The binder covers a largely nonpolar surface of bacterial exodeoxyribonuclease I, made up of several strands, a neighbouring helix and the loops around them. It is a 71-residue helical minibinder whose first helix lies across the strands, while its second meets the target helix. All structures and binding effects described here are model predictions, not experimental findings.

Target sequence: MTVKNDSIQSTFLFHDYETFGTHPALDRPAQFAALRTDNDFNVIGEPEVFYCKPADDYLPQPGAVLITGITPQEAREKGENEAAFARRIHALFTVPKTCVVGYNNVRFDDEVTRNIFYRNFYDPYAWSWQHDNSRWDLLDVMRACYALRPEGINWPETN

Starting binder sequence: MSRERNLVKTLKELFELSGEEDTEEIALHFAKILIVLVPELSDDEIVEILQEVFEDFSEEEIKEIIEQVKQ

The two are predicted to dock like this:
């Protein structure tokens, strides 16, 4: 007997990574933050914030530490190993009827996700389409809105 | 609370959890979100919404940001 998915509330999961460098395949994650909302963008549940321990053989980029404010010592003290870090993110991303949302940096954040999942033996892509899940880049949504209006996006008139 | 107000508040909370500072660049992005996704908002409504989440910005600063986005 299968429980029907239509009883499960659709949600958006807004997320952001901080990393120890700008190369999504070579530099490691430092922090993940996320908020889940209902379809009216009301936050539901608790905020998710957690850290990843840098691998012993990885040297964080000094510029990233200055920009993010996340030191390698803080990440070692607060963080989980990358396998546990990946498991928590994967659990959040695969809740049925989730639209995973990123902003302005879809290529970077998606690449970070794919590399973390790949390294930790999760399917790098299935989270974005299985179980009525989807993925938005909010910037791409804005570009589509701008492109698809009959006369483009009308700026609000000023009187 | 309206959906656009909820969206902006959610995104701002996410940025705060990530340790982001309130910069003109971030405020420009938030203004653009409202202008593009909710074109029926007046400038005064946009100012009201953005002041709730960018408390350190003056009304004049937010009006200048809106003007930059609409250029």
């Amino acid at each position: 007997m299968t429980v029907k998915n239509d009883s499960i509330q659709s949600t958006f999961l807004f997320h952001d990574y901080e990393t120890f460098g700008t190369h999504p395949a070579l530099d490691r994650p430092a922090q993940f933050a996320a908020l889940r909302t209902d379809n009216d963008f009301n936050v539901i549940g608790e905020p998710e914030v957690f850290y990843c321990k840098p691998a012993d053989d990885y040297l964080p980029q000094p510029g990233a530490v200055l920009i993010t404010g996340i030191t390698p010592q803080e990440a070692r003290e607060k963080g989980e190993n990358e396998a546990a870090f990946a498991r928590r993110i994967h659990a959040l991303f695969t809740v049925p009827k989730t639209c995973v949302v990123g902003y302005n940096n879809v290529r970077f954040d998606d690449e970070v996700t794919r590399n973390i999942f790949y390294r930790n033996f999760y399917d790098p892509y299935a989270w974005s389409w299985q179980h009525d899940n989807s993925r938005w880049d909010l910037l791409d949504v804005m570009r589509a809105c701008y492109a698809l209006r009959p006369e483009g996006i009308n700026w609000p008139e000023t009187n | 609370m309206s959906r656009e107000r909820n969206l902006v508040k959610t995104l701002k909370e996410l940025f705060e959890l990530s340790g982001e500072e309130d910069t003109e660049e971030i405020a420009l992005h938030f203004a653009k979100i409202l202008i593009v996704l909710v074109p029926e908002l007046s400038d005064d409504e946009i100012v009201e919404i953005l002041q709730e989440v960018f408390e350190d910005f003056s009304e004049e600063e937010i009006k200048e940001i809106i003007e930059q986005v609409k250029q």

Each mutant is made from the current lead and compared with it, beginning with the starting design. Target residues are always labelled as such, and all others belong to the binder.

## Mutant 1: Leu14Ile/Phe15His

Leu14Ile/Phe15His is a far poorer predicted binder. In the current lead, Leu14 of helix 1 nestles among target Phe14, His15, Asp16, Ala33 and Ala34, and Phe15 rests on target Tyr103. The mutant cannot be placed reliably on the target. Branching closer to the backbone may spoil the fit at position 14, or the more polar histidine may be responsible.

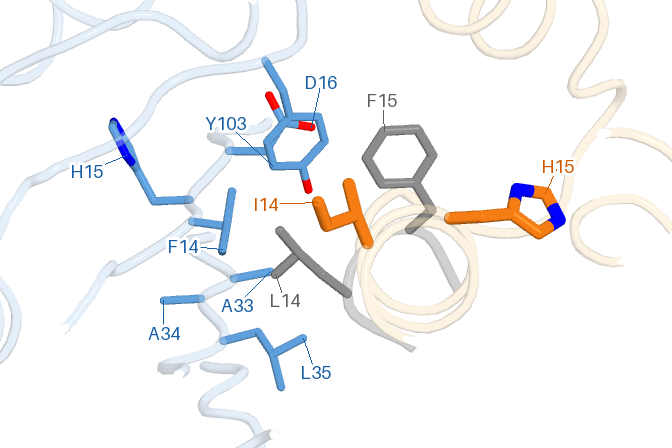
Leu14Ile/Phe15His near target Phe14, Asp16, Ala33 and Tyr103, with old side chains in gray, new ones in orange and target residues in blue. The close-ups each come from a single predicted structure, whose polar contacts are dashed; the text follows the consensus of the predictions, so the two can differ.

## Mutant 2: Glu13Asp/Val36Ile

With Glu13Asp/Val36Ile, predicted binding is much weaker. Glu13 lies against target Leu35, and Val36 of helix 2 against target Met142. Aspartate is shorter and less favorable in helices, while isoleucine needs more room, but no dependable bound structure emerges to distinguish these explanations.

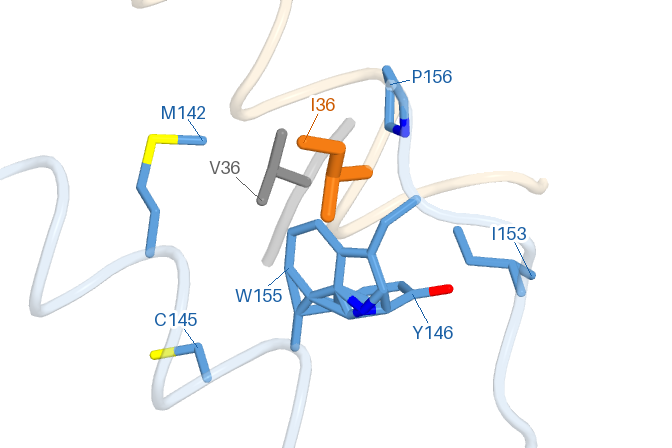
Val36Ile with target Met142, Cys145, Ile153 and Trp155.

## Mutant 3: Ser2Glu/His29Asp

Ser2Glu/His29Asp leaves predicted binding about the same. Neither residue at position 2 engages the target steadily. In helix 2, Asp29 keeps the histidine's contact with target Tyr103 and adds a hydrogen bond to it. That gain may be offset as Thr10 leaves target Val43 and Lys32 leaves target Met142.

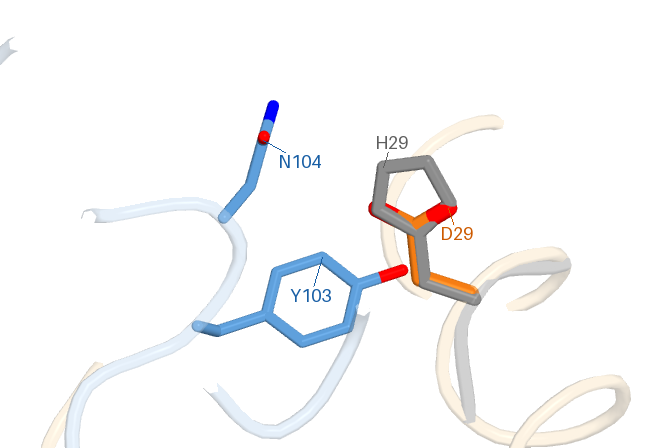
His29Asp with target Tyr103 and Asn104.

## Mutant 4: Leu11Asp/Ser18Asn

Leu11Asp/Ser18Asn is predicted to bind far worse, and it docks differently. Leu11 originally touches target Phe14, whereas Asp11 hydrogen-bonds to target Ser134 and Trp136. Ser18's hydrogen bond to target Asp16 disappears, and Asn18 finds no lasting partner. A carboxylate is plausibly unwelcome on the nonpolar face of helix 1, although the lost bond may also matter.

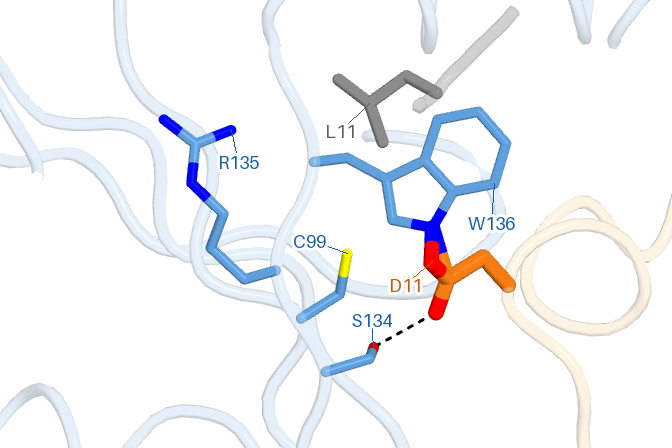
Leu11Asp with target Ser134, Arg135 and Trp136, the old binder superimposed on the new pose.

## Mutant 5: Leu7Phe/Lys32Met

Predicted binding is stronger with Leu7Phe/Lys32Met. Phe7 retains the leucine's contacts with target Phe14 and Phe41 and also reaches target Leu138. Met32 stays on target Met142 and extends to target Pro156. A larger ring and an uncharged chain both appear to suit these nonpolar patches, though their contributions cannot be separated.

Elsewhere, Val36 gains target Cys145 and Trp155, and the Gln68 backbone hydrogen-bonds to target Asn154. Leu11 loses target Phe14, and Ile33 loses target Tyr103. This mutant becomes the current lead.

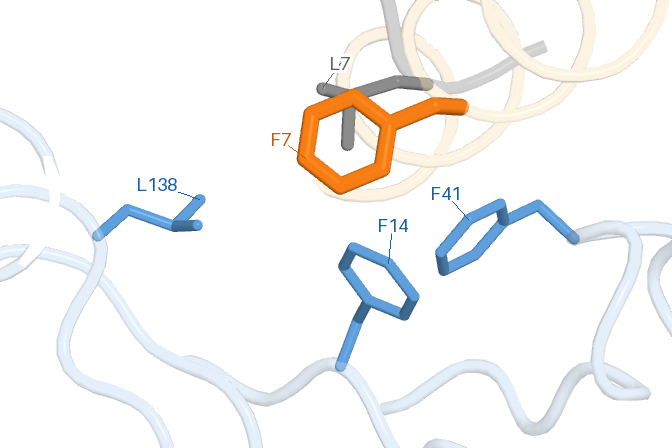
Leu7Phe with target Phe14, Phe41 and Leu138.

## Mutant 6: Leu14Ala/Leu37Tyr

Leu14Ala/Leu37Tyr is a much poorer predicted binder, with no convincing docked arrangement. Alanine would leave most of Leu14's site on the target strands unfilled. Leu37 only grazes target Val141, Met142 and Cys145, but a bulky tyrosine could still be hard to accommodate there.

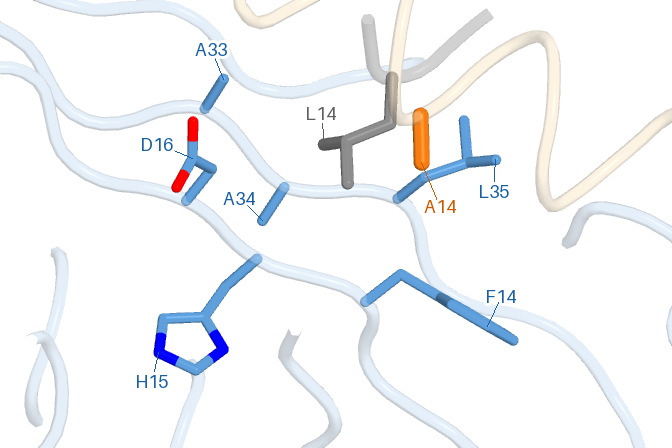
Leu14Ala with target Phe14, His15, Asp16, Ala33 and Ala34.

## Mutant 7: Ser18Pro/Ile33Thr

For Ser18Pro/Ile33Thr, predicted binding is far weaker. Pro18 touches target Glu18 but gives up the serine's hydrogen bond to target Asp16, and it may distort helix 1. Thr33 trades nonpolar contact with target Met142 for a hydrogen bond to target Tyr103. Leu11 and Leu17 gain packing, but the Ile35 contact with target Ile153 and the Gln68 bond to target Asn154 are lost, suggesting a loosened hold on that loop.

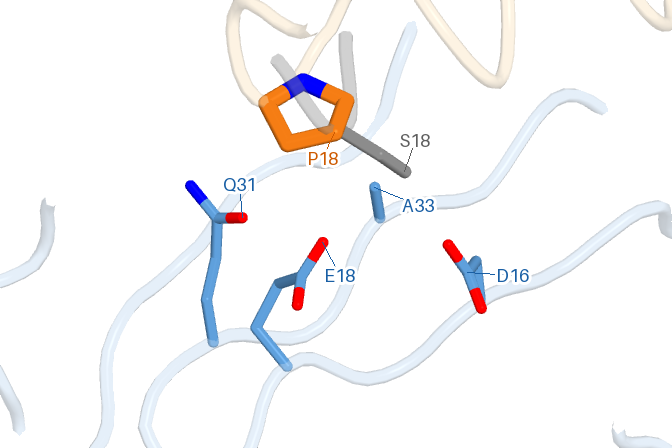
Ser18Pro with target Asp16, Glu18, Gln31 and Ala33.

## Mutant 8: Thr10Val/Glu13Arg

Thr10Val/Glu13Arg is predicted to bind about as well as the current lead. Val10 preserves packing with target Phe14, Leu35 and Thr37, while losing target Val43 and the hydrogen bond to the backbone of target Phe41. Arg13 lies on target Leu35 just as glutamate does. Shape seems to matter more than the hydroxyl at position 10, and charge reversal at 13 is tolerated.

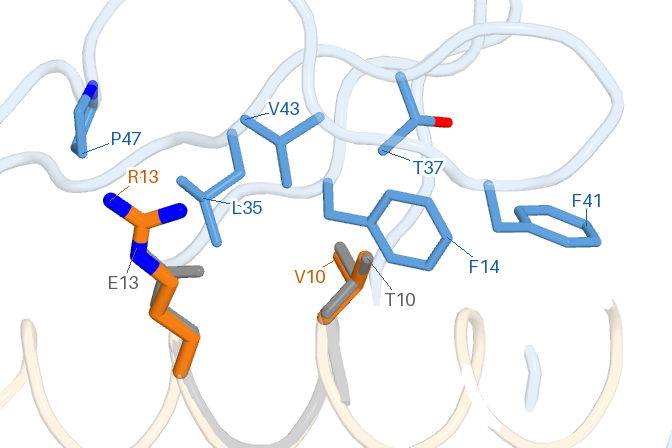
Thr10Val/Glu13Arg with target Phe14, Leu35, Thr37, Phe41 and Val43.

## Mutant 9: Leu11Glu/Ile33Pro

Leu11Glu/Ile33Pro is predicted to bind much worse. Leu11 contacts target Leu138 in the current lead, whereas Glu11 puts a charged side chain against target Phe14. Pro33 still touches target Met142, but Ile35 parts from target Ile153. Burying a carboxylate and interrupting helix 2 with proline are both likely costs.

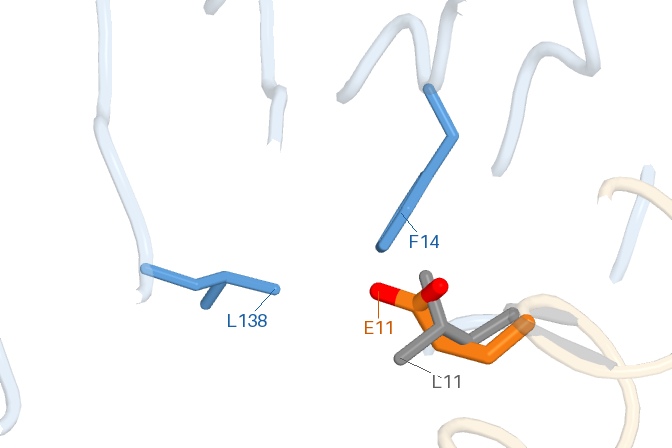
Leu11Glu with target Phe14 and Leu138.

## Mutant 10: Glu13Gln/Leu14Asp

Predicted binding is weaker for Glu13Gln/Leu14Asp. Gln13 maintains contact with target Leu35, and Leu11 regains target Phe14. Asp14 still touches target Phe14 and His15, but loses target Ala33 and Ala34 and brings its negative charge close to target Asp16. Reduced packing and repulsion make position 14 the likelier cause.

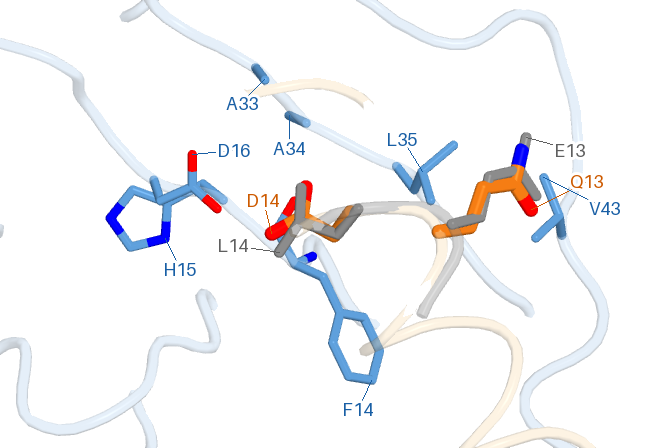
Glu13Gln/Leu14Asp with target Phe14, Asp16, Ala33, Ala34 and Leu35.

## Mutant 11: His29Ile/Lys70Arg

His29Ile/Lys70Arg is a better predicted binder. Ile29 takes over the histidine's contact with target Tyr103, and Arg70 in helix 4 merely brushes target Gly152, as lysine does. Meanwhile, Met32 loses target Met142 and Glu20 approaches the like-charged target Asp16. These contacts do not explain the improvement, and neither mutation can be credited alone. The mutant is carried forward as the current lead.

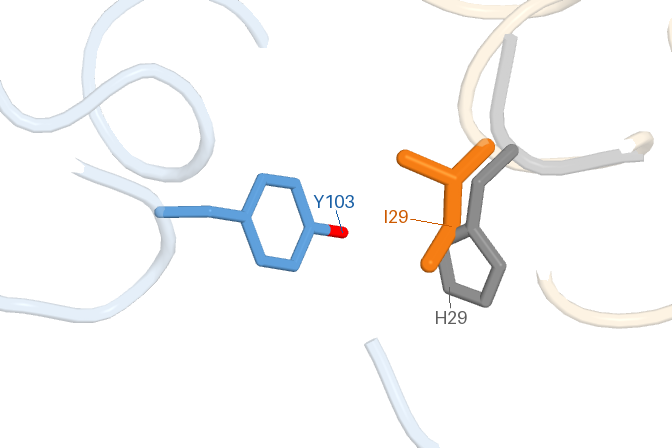
His29Ile with target Tyr103.

## Mutant 12: Ile29Gln/Gln51Met

Ile29Gln/Gln51Met makes little difference to predicted binding. Gln29 also rests on target Tyr103, suggesting that this position need not be hydrophobic. Position 51 in helix 3 has no persistent target contact before or after. Met32 returns to target Met142 and Glu20 moves away from target Asp16, without a net benefit.

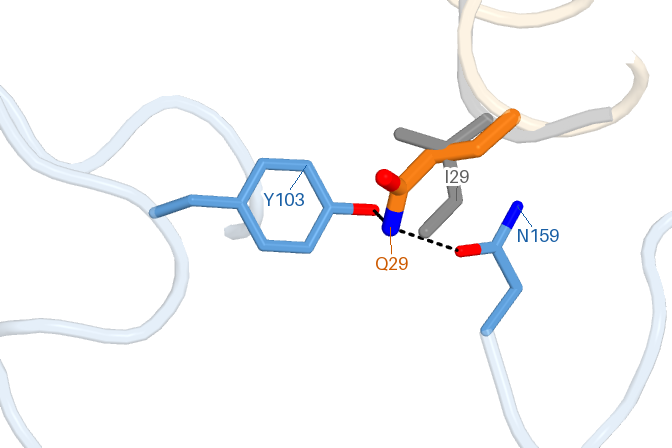
Ile29Gln with target Tyr103 and Asn159.

## Mutant 13: Glu13Leu/Arg70Tyr

With Glu13Leu/Arg70Tyr, predicted binding is essentially unchanged. Leu13 keeps the contact with target Leu35, which apparently needs only a stretch of aliphatic chain. Tyr70 skims target Asn154 instead of Gly152. Met32 recovers target Met142, while the backbone hydrogen bonds from Gln68 and Val69 to target Asn154 vanish, so those bonds seem dispensable.

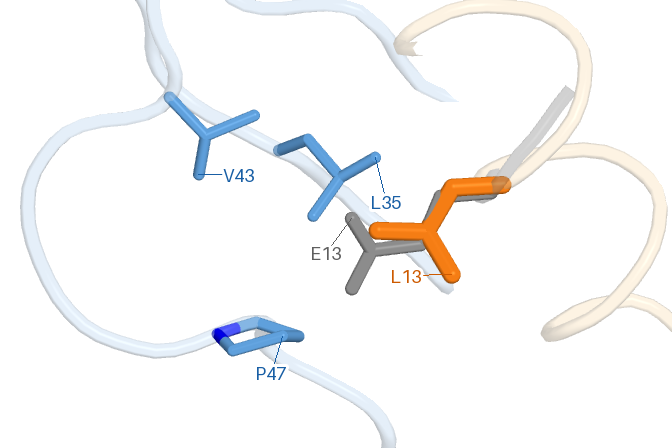
Glu13Leu with target Leu35, Val43 and Pro47.

## Mutant 14: Leu28Ile/Arg70Tyr

Leu28Ile/Arg70Tyr is a comparable predicted binder to the current lead. Position 28 in helix 2 stays clear of steady target contact. Here Tyr70 settles against target Ile153, a closer contact than arginine's with target Gly152, and Met32 again meets target Met142. Val36 loses target Ile153, however, so packing seems redistributed rather than increased.

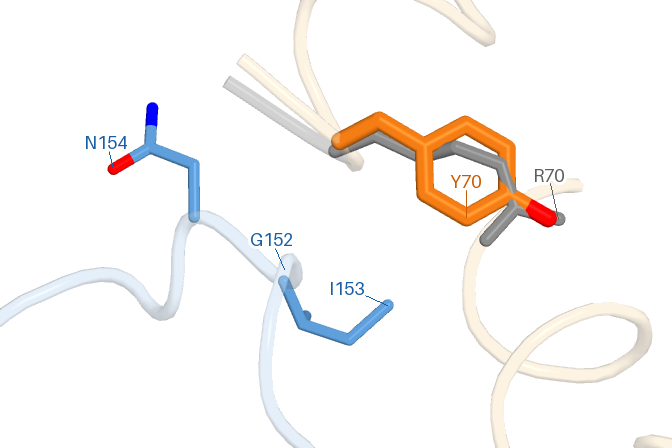
Arg70Tyr with target Gly152, Ile153 and Asn154.

## Mutant 15: Leu11Asp/Glu13Gln

Leu11Asp/Glu13Gln is predicted to bind far worse, and its position on the target is uncertain. The original residues contact target Leu138 and Leu35, respectively. Because glutamine can preserve the latter contact, suspicion falls on Asp11, in line with the earlier mutants carrying an acid there.

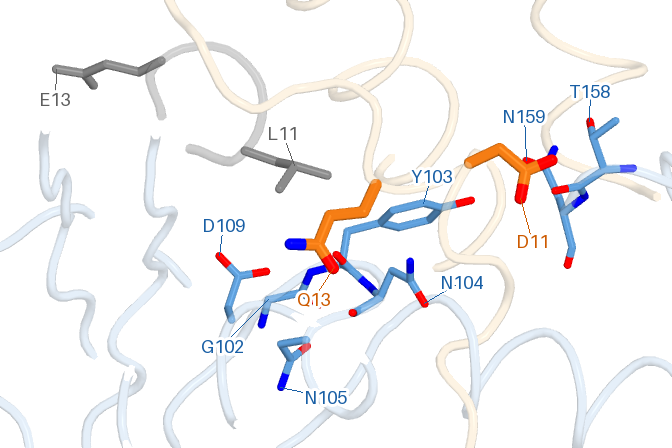
Leu11Asp/Glu13Gln superimposed on the earlier design's pose, with target Tyr103, Asn104, Asn105 and Asp109.

## Mutant 16: Leu11Trp/Leu37Arg

Predicted binding is much weaker with Leu11Trp/Leu37Arg. Trp11 spreads beyond target Leu138 to target Phe14, Gly102 and Tyr103, but Arg37 abandons the leucine's contact with target Met142. Ile33 also loses target Met142, Ile35 loses target Ile153, and Thr10 loses target Val43. The large ring may wedge the surfaces apart, or arginine's charge may unsettle helix 2 on its nonpolar patch.

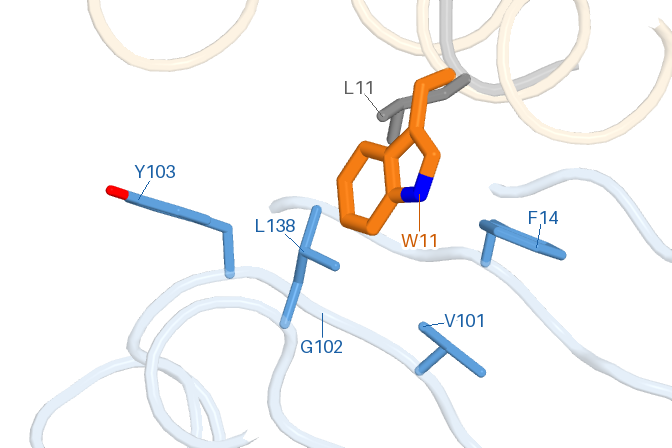
Leu11Trp with target Phe14, Gly102, Tyr103 and Leu138.

## The resulting design

The best design overall is mutant 11, which carries Leu7Phe/His29Ile/Lys32Met/Lys70Arg. It is predicted to bind better than the starting design, and its interface is modelled with confidence.

Final binder sequence: MSRERNFVKTLKELFELSGEEDTEEIALIFAMILIVLVPELSDDEIVEILQEVFEDFSEEEIKEIIEQVRQ

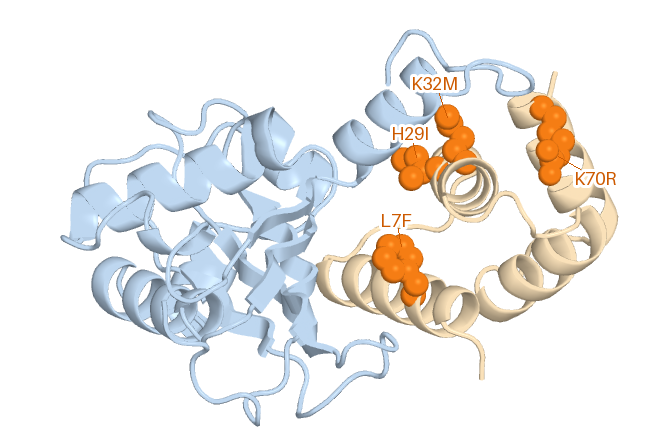
The final complex, with the target in pale blue, the binder in pale orange and side chains that differ from the start as orange spheres.

## What the target wants

The predictions favor a continuous nonpolar face on helix 1: phenylalanine at 7 against target Phe14, Phe41 and Leu138, threonine or valine at 10, and leucine at 11, 14 and 17. Around it, the best design keeps Arg3's salt bridge to target Asp40, Asn6's hydrogen bonds to target Asp40 and Asn42, and Ser18's bond to target Asp16. Positions 3, 6 and 17 remain untested.

On helix 2, they favor medium-sized nonpolar side chains. Met32 meets target Trp155 and Pro156, while Ile33, Ile35, Val36 and Leu37 together cover target Met142, Cys145 and Ile153. Positions 29 and 70 accept varied chemistry, and position 13 accepts long side chains whether charged or not.

The predictions argue against acids at 11 or 14, other replacements of Leu14, proline within either helix, and bulky or charged residues at 37. Because all mutations come in pairs, these individual preferences remain inferences.